# Side-chain choices in a minibinder against a phasin domain

The target is a phasin domain-containing protein from the Telluria group of bacteria, and the sequence here may be one domain of it. Its binding site is mostly helical, a long stretch of nonpolar side chains interspersed with polar ones.

Target sequence: MKILAPYQPPERIAMFTLPAELFYVTRTMLESQLAHGNALARTAFDSGASLFDVNVNLARDQLAAATAASNQLLFVRDPQDLIGLAAVQSHQALNRAHAYGRGMAGVASDLNTMLGELGKDFAGTLSRTSIE

Starting binder sequence: NKEELEKMKKELEANKKLLEAQKKFLESELEFAEDGIEIFEKADADDLNDSPVKPMALKILGVLEKDSKNLLKMTNKLIKIADESIEKTEAAM

The predicted pose of the binder on its target:
């Protein structure tokens, strides 16, 4: 989209409006609406992609743990070996839960940051197009 | 003169039509946001209870709803200004 040439509206736009002044405000507002809508759509997509990635990583880690546990079971000889395997698997399960929790917290934190930045940009745009 | 005033009126009416199109678009966005919020708030606990999807979706839709309402307020003000400018142009003819 081609950027409009700067037009300085008269100080008294709300009291006396000419077609060019109204067109400038209308076009500026429309361009701002489109930019904000695109940024919000991008934010929604990025957040969804990050959420999907965190879930895929958990599924991958769970599969790896199940594979490792199955292989370790082939070498169990006595009850002490089985107790040791259960302890390792329990510790690794807690580590996976912690990693998943950190991943989810990261997604939530990133979403909040992106929405905060969009709010600042949009408020700035509305100030520049203020109307009496 | 009269010819210039008629040209100004036509340009103001064209701009008003653009503003009315913007209004319809924003009303659709607001309706989408309100419907989406209702859907996620009414979602069964079994489907979404342990998922972060519901709170994230509601937060994004909430921003869309709030921003759509603010833009509609501004668009309505611009439509009012356009109407007043058209009336003033007609009175000068």
């Amino acid at each position: 989209m081609k950027i409009l040439a700067p037009y300085q509206p008269p100080e008294r736009i709300a009291m006396f409006t000419l077609p060019a002044e109204l067109f400038y405000v209308t076009r500026t507002m429309l361009e701002s609406q489109l930019a904000h809508g695109n940024a919000l759509a991008r934010t929604a997509f990025d957040s969804g992609a990050s959420l999907f990635d965190v879930n895929v990583n958990l599924a991958r880690d769970q599969l790896a743990a199940a594979t490792a546990a199955s292989n370790q079971l082939l070498f169990v000889r006595d009850p002490q070996d089985l107790i040791g395997l259960a302890a390792v698997q329990s510790h690794q399960a807690l580590n996976r839960a912690h990693a998943y929790g950190r991943g989810m917290a990261g997604v939530a934190s990133d979403l909040n940051t992106m929405l905060g930045e969009l709010g600042k940009d949009f408020a700035g745009t509305l100030s520049r197009t203020s109307i009496e | 003169n009269k010819e210039e005033l008629e040209k100004m009126k036509k340009e103001l009416e064209a701009n008003k039509k653009l503003l009315e199109a913007q209004k319809k678009f924003l009303e659709s966005e607001l309706e989408f946001a309100e419907d989406g919020i209702e859907i996620f708030e009414k979602a069964d606990a079994d489907d979404l209870n342990d998922s972060p999807v519901k709170p994230m979706a509601l937060k994004i839709l909430g921003v869309l709803e709030k921003d759509s309402k603010n833009l509609l307020k501004m668009t309505n003000k611009l439509i009012k200004i356009a109407d007043e400018s058209i009336e003033k142009t007609e009175a000068a003819m």

The binder has 93 residues and meets the target with two helices. Every structure and binding outcome described here is computed rather than measured. Each step applies one or more mutations to the parent, the best design so far, and is compared with it. Mutations always refer to the binder.

## Step 1: Glu11Asp, Leu19Ala and Ile81Val

What happens when two side chains in helix 1 and one in helix 2 are shortened?

Result: Predicted affinity falls sharply, and the starting design remains the parent. Binder Glu11 originally rests on target Pro19, binder Leu19 on target Thr26, and binder Ile81 on target Thr17 and Ile131. The variant has no reliable placement. Shorter side chains may not reach these partners, but the blame cannot be divided.

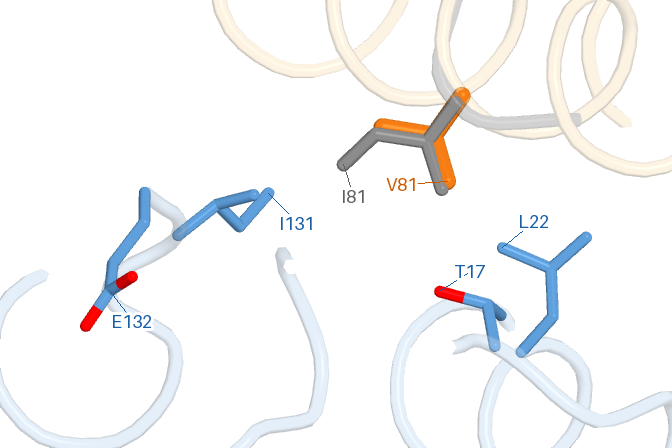
Ile81Val is overlaid on the parent's pose, with the old side chain gray, the new one orange, and target Thr17, Leu22, Ile131 and Glu132 blue. Here and below, any dashes link polar atoms that lie close in one sampled model; the text counts only contacts that most of the models share.

## Step 2: Glu11Lys

How does swapping a negative charge for a positive one in helix 1 affect the design?

Result: Glu11Lys is predicted to impair binding and is dropped. The glutamate lies against target Pro19, while the lysine variant cannot be placed with confidence. Charge may matter, although contact with an uncharged proline does not explain why.

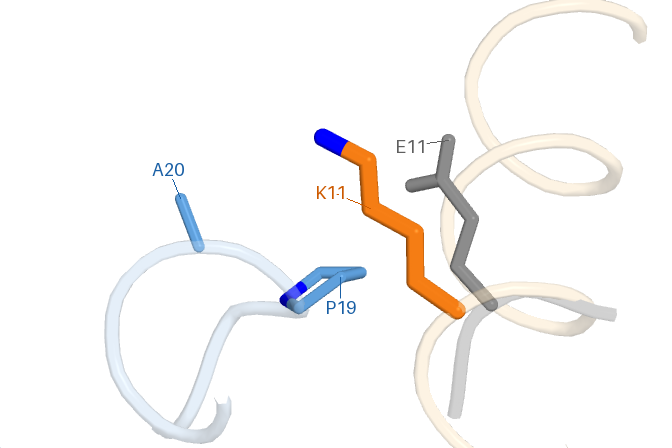
Glu11Lys is overlaid on the parent's pose beside target Pro19 and Ala20.

## Step 3: Leu18Val

What does a shorter nonpolar side chain do at this helix 1 position?

Result: Leu18Val comes out about level in the prediction, so leucine stays. Leucine sits against target Thr26, whereas valine only grazes target Thr26 and Leu30. Binder Leu78 also loses contact with target Ile131. Neither loss seems to matter much.

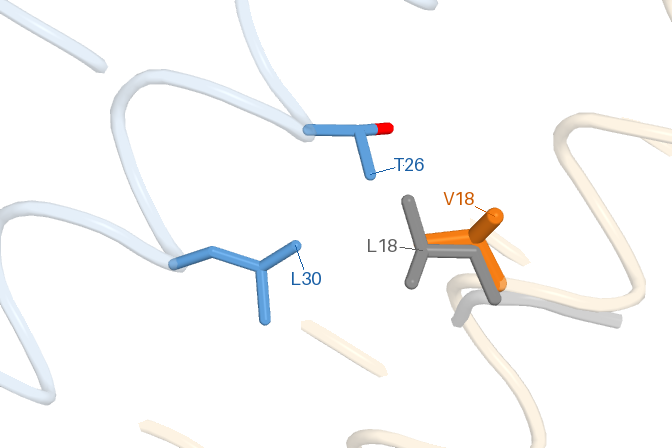
Leu18Val is shown with target Thr26 and Leu30.

## Step 4: Asn15Asp, Lys59Glu and Leu78Ala

What follows from adding an acid to each helix and trimming a helix 2 leucine?

Result: The variant comes out far behind in the prediction and is set aside. In the parent, Asn15 hydrogen-bonds to target Thr26 and the backbone of target Leu22, and binder Lys59 to target Asn112. Binder Leu78 nestles among target Leu22, Val25, Met29 and Ile131. No dependable pose emerges for the variant. Altered hydrogen bonding, lost nonpolar surface or both could be responsible.

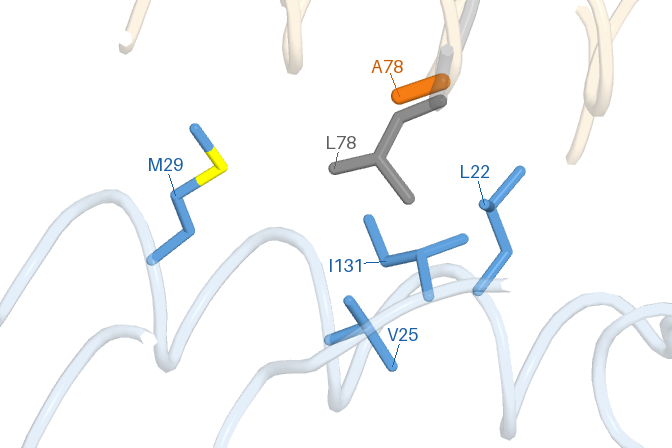
Leu78Ala is overlaid on the parent's pose among target Leu22, Val25, Met29 and Ile131.

## Step 5: Gln22Tyr, Asp67Asn and Met74Arg

How does an aromatic ring in helix 1 fare alongside a neutral amide and a positive charge in helix 2?

Result: Predicted affinity falls, leaving the parent unchanged. Binder Gln22 and Asp67 originally hydrogen-bond to target Gln33 and His36, respectively, and binder Met74 touches target Met29 and Thr129. The variant's contacts are uncertain. Tyrosine or arginine might crowd the interface, but their effects are not separated.

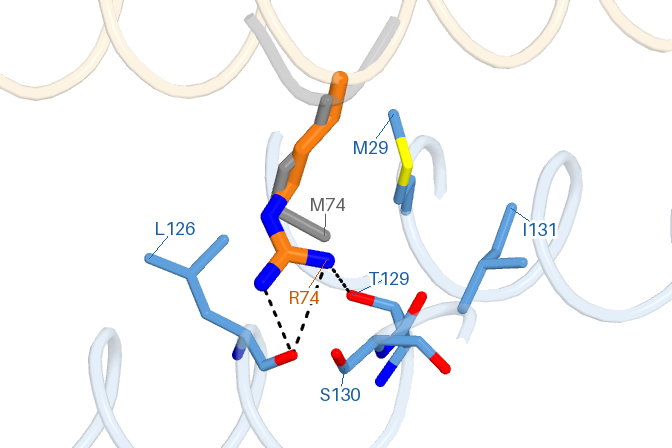
Met74Arg is shown with target Met29, Leu126, Thr129, Ser130 and Ile131.

## Step 6: Gln22Asn

What if this helix 1 side chain keeps its amide but loses one carbon?

Result: Predicted affinity rises sharply, and the Gln22Asn design becomes the parent. Like glutamine, asparagine lies against target Leu30 and hydrogen-bonds to target Gln33. Elsewhere, binder Glu11, Leu12 and Asn15 gain contact with target Phe23, while binder Asn15 loses its packing and backbone hydrogen bond with target Leu22. The shorter amide may let helix 1 settle more favorably while keeping its polar partner.

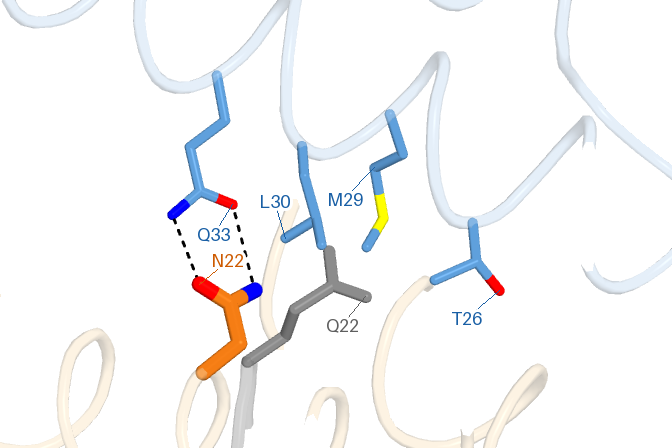
Gln22Asn is shown with target Thr26, Met29, Leu30 and Gln33.

## Step 7: Met8Leu

How does a branched leucine compare with a flexible methionine early in helix 1?

Result: Met8Leu leaves predicted affinity essentially unchanged and is not kept. Both residues touch target Phe16, Pro19 and Phe23, and the variant adds contact between binder Val53 and target Leu51. The patch around the proline appears to accept either of these similarly sized nonpolar side chains.

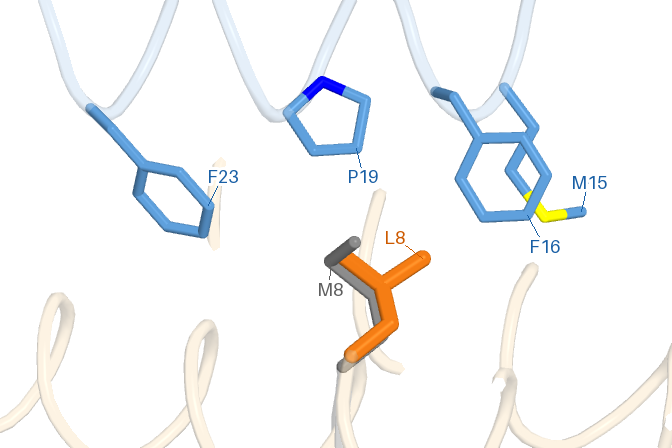
Met8Leu is shown with target Met15, Phe16, Pro19 and Phe23.

## Step 8: Asn15Thr

What changes when a helix 1 amide gives way to threonine's hydroxyl and methyl groups?

Result: The prediction is about even, so asparagine stays. It touches target Phe23 and Thr26 and hydrogen-bonds to the latter. Threonine touches target Leu22 and Thr26 without that bond. Binder Leu12 also loses target Phe23, and binder Ile81 loses target Leu22. The hydrogen bond seems replaceable, perhaps because new packing compensates.

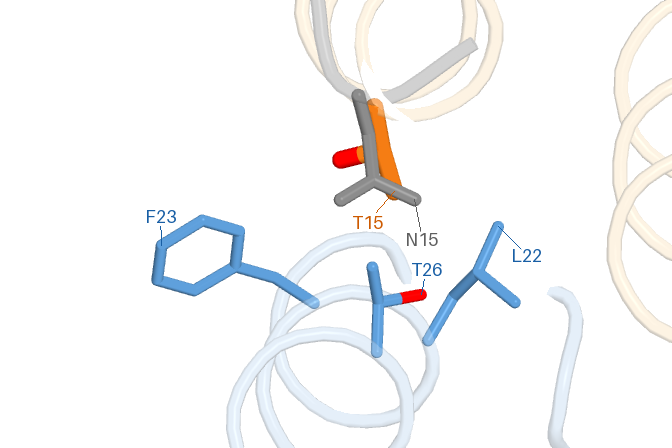
Asn15Thr is shown with target Leu22, Phe23 and Thr26.

## Step 9: Leu5Ile

What is the effect of moving a side-chain branch near the start of helix 1?

Result: Predicted affinity holds steady with Leu5Ile, and the parent is retained. Leucine touches Met15 in a target loop, while isoleucine finds no consistent partner. This peripheral contact probably contributes little.

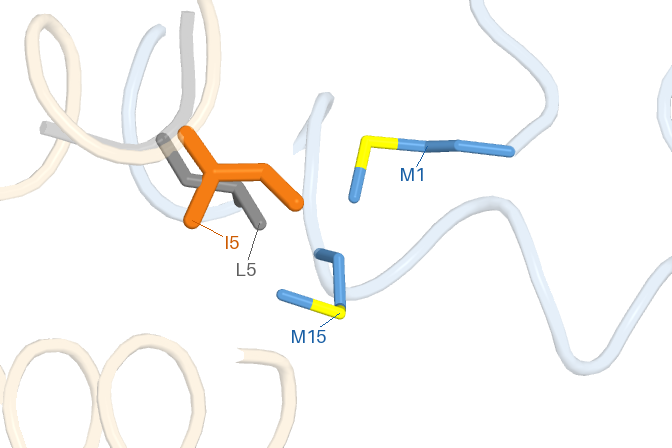
Leu5Ile is shown with target Met1 and Met15.

## Step 10: Leu78Trp

How does a large aromatic side chain fare late in helix 2?

Result: Leu78Trp comes out behind in the prediction and is dropped. Tryptophan keeps leucine's contacts with target Leu22, Val25 and Ile131, loses target Met29, and hydrogen-bonds to the backbone of target Thr129. Helix 1 gains packing against target Leu22 and Gln33, but binder Glu11 and Leu12 lose target Phe23, and binder Asn15 loses its hydrogen bond to target Thr26. The ring's bulk may disturb the fit of both helices.

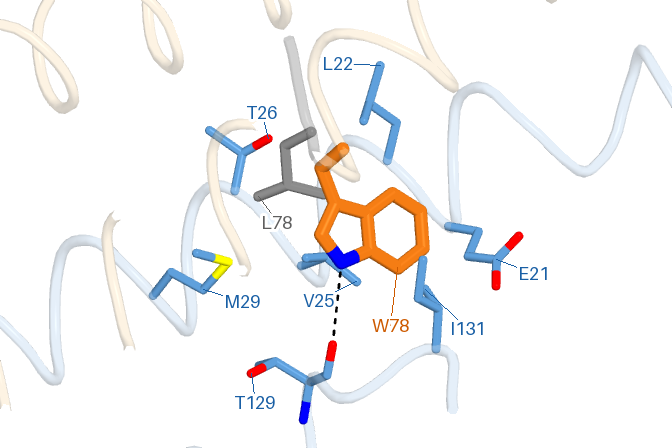
Leu78Trp is shown with target residues including Leu22, Val25, Met29, Thr129 and Ile131.

## Step 11: Met8Ser, Asp67Thr and Met74Leu

What comes of placing a small hydroxyl-bearing residue in each helix and a leucine in helix 2?

Result: The combination is predicted to impair binding severely and is not kept. The binder adopts a different pose. Its residue 8 leaves target Phe16, Pro19 and Phe23 and hydrogen-bonds through its backbone to target Asn112. Its residue 67 moves from target His36 and Phe122 to Leu30 and Gln33, and its residue 74 from target Met29, Leu126 and Thr129 to Leu40 and Ala41. This rearrangement cannot be pinned on one mutation.

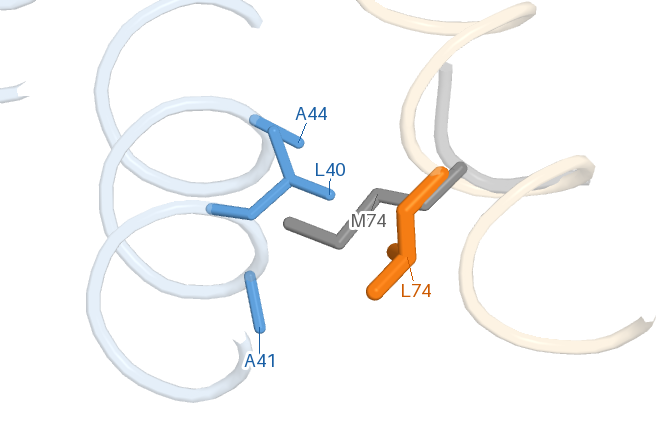
Met74Leu is shown near target Leu40, Ala41 and Ala44, with the parent overlaid on the variant's pose.

## Step 12: Lys66Ser

What happens when a long, charged helix 2 residue becomes small and neutral?

Result: Lys66Ser makes no appreciable difference to predicted binding, so lysine stays. Neither residue makes lasting contact with the target, which probably explains the tolerance.

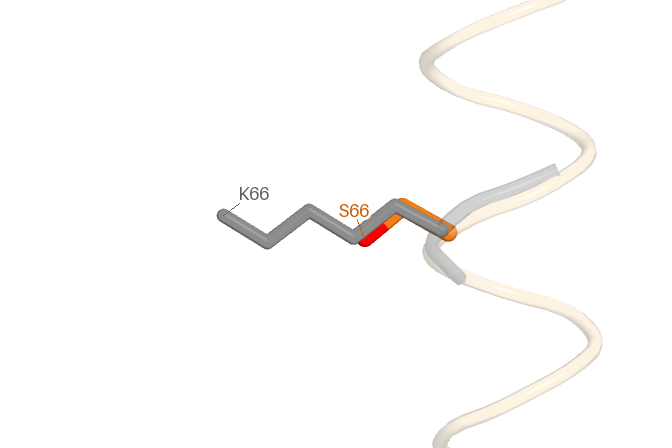
Lys66Ser is shown with no target residue close enough to draw.

## Step 13: Met74Leu

What does this helix 2 mutation do on its own?

Result: Met74Leu roughly ties with the parent in the prediction and is not adopted. Leucine keeps contact with target Met29 but gives up target Leu126 and Thr129. The large loss in step 11 therefore seems to require at least one of the other mutations.

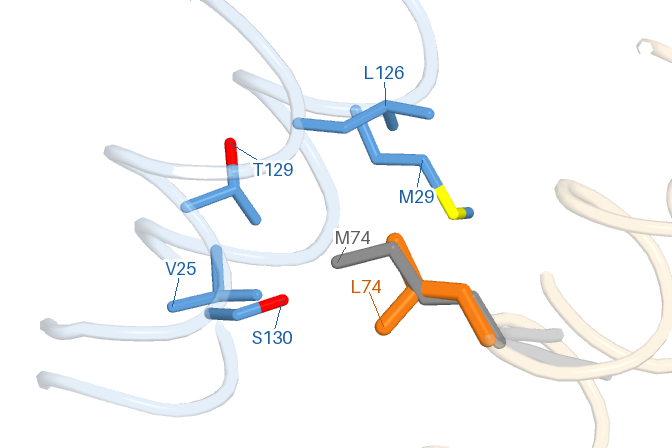
Met74Leu is shown with target Val25, Met29, Leu126, Thr129 and Ser130.

## Step 14: Asn15Trp, Asn22Thr and Leu71Val

How does the design respond to replacing two helix 1 amides and shortening a helix 2 leucine?

Result: Predicted affinity falls steeply, and the parent stands. Binder Asn15 and Asn22 originally hydrogen-bond to target Thr26 and Gln33, respectively, while binder Leu71 lies against target Gln33 and Phe122. The variant has no trustworthy pose. Added bulk, lost hydrogen bonds or reduced reach could each contribute.

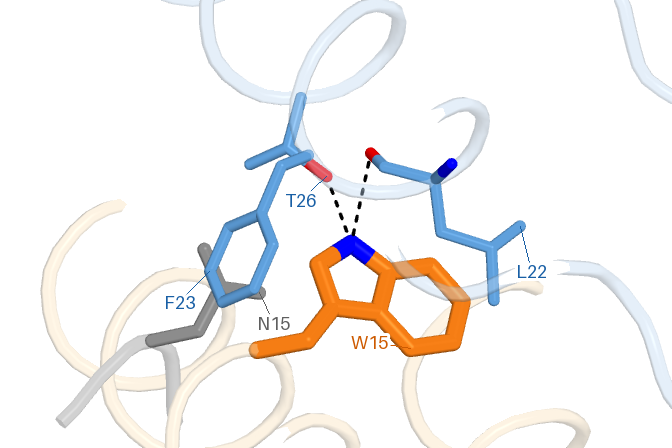
Asn15Trp is shown with target Leu22, Phe23 and Thr26.

## Step 15: Pro52Val, Asp67Ser and Asn70Glu

What if helix 2 loses a proline, and a negative charge moves about one turn along it?

Result: The trio is predicted to improve binding, and all three mutations enter the parent. Valine touches target Met104, as proline does. Serine preserves aspartate's hydrogen bond to target His36 and its packing against target His36 and Phe122. Binder Glu70 just brushes target Phe122 and Leu126, where asparagine has no stable contact.

Binder Leu48 gains target Tyr100 and Met104, and binder Asn15 regains target Leu22, while binder residues 11, 12 and 15 lose target Phe23. Proline lacks the backbone NH used in helical hydrogen bonds, so replacing it may help seat this region, but no mutation can be credited alone.

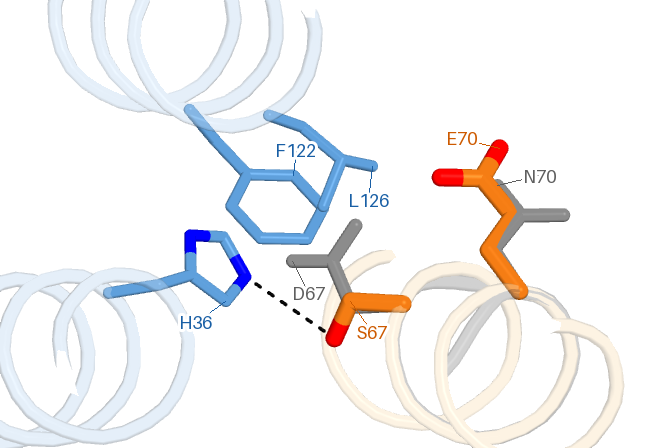
Asp67Ser and Asn70Glu are shown with target His36, Phe122 and Leu126.

## Step 16: Leu48Ile

How does leucine's isomer fare early in helix 2?

Result: Predicted affinity stays about the same with Leu48Ile, so leucine remains. Isoleucine keeps the contact with target Tyr100 but loses target Met104, suggesting that this position need not reach both.

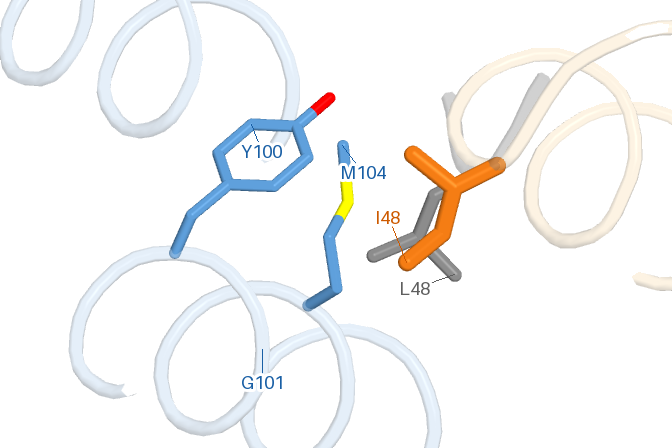
Leu48Ile is shown with target Tyr100, Gly101 and Met104.

## Step 17: Met74Glu

What does a negative charge do in place of this helix 2 methionine?

Result: Met74Glu comes out neither ahead nor behind in the prediction and is not carried forward. Methionine touches target Met29, Thr129 and Ile131, whereas glutamate touches and hydrogen-bonds to target Ser130. This position appears to have both nonpolar and polar partners within reach.

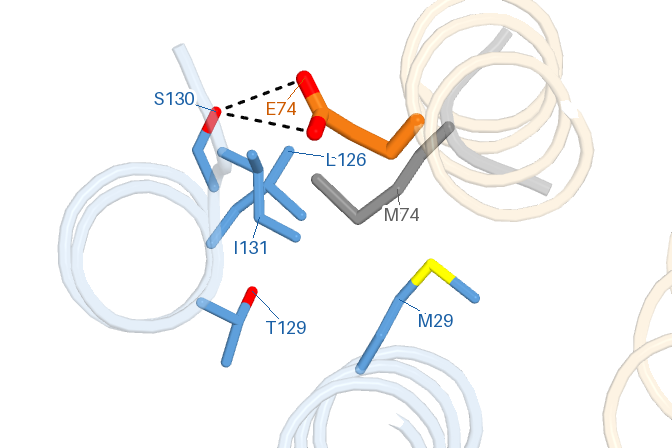
Met74Glu is shown with target Met29, Leu126, Thr129, Ser130 and Ile131.

## The design with Gln22Asn, Pro52Val, Asp67Ser and Asn70Glu

The best design is the one from step 15. It comes out far ahead of the start in the prediction, with a confidently modelled interface.

Final binder sequence: NKEELEKMKKELEANKKLLEANKKFLESELEFAEDGIEIFEKADADDLNDSVVKPMALKILGVLEKSSKELLKMTNKLIKIADESIEKTEAAM

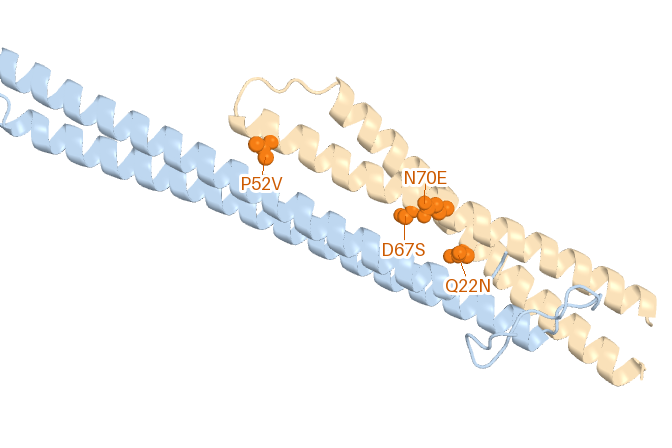
The whole final complex shows the target in pale blue and the binder in pale orange, with side chains that differ from the start as orange spheres.

## What this target wants from a binder

The predictions favor a long nonpolar face built from medium-sized side chains. On helix 1, binder Met8 and Leu12 cover target Pro19, and binder Leu18 and Leu19 meet target Leu30 and Thr26. On helix 2, binder Leu48 and Val52 meet target Met104, binder Leu71 meets target Phe122, and binder Leu78 sits among target Val25, Met29 and Ile131. Binder Met56, Ile60, Val63 and Leu64 line the region around target Leu40 and Leu111, though no step tests them.

Within that face, the predictions favor compact hydrogen-bonding residues. The clearest case is binder Asn22, preferred to glutamine opposite target Gln33. Binder Ser67 pairs with target His36 and is favored together with binder Val52 and Glu70. Binder Asn15 pairs with target Thr26, although threonine does about as well. The longer binder Lys59 reaches target Asn112.

Binder positions 5, 8, 18, 48, 66 and 74 tolerate the single mutations tried. The predictions argue against lysine at binder position 11 and tryptophan at 78. They also disfavor the combinations that trim several packing residues at once or put large aromatic rings at binder positions 15 or 22, although the individual costs there are unknown.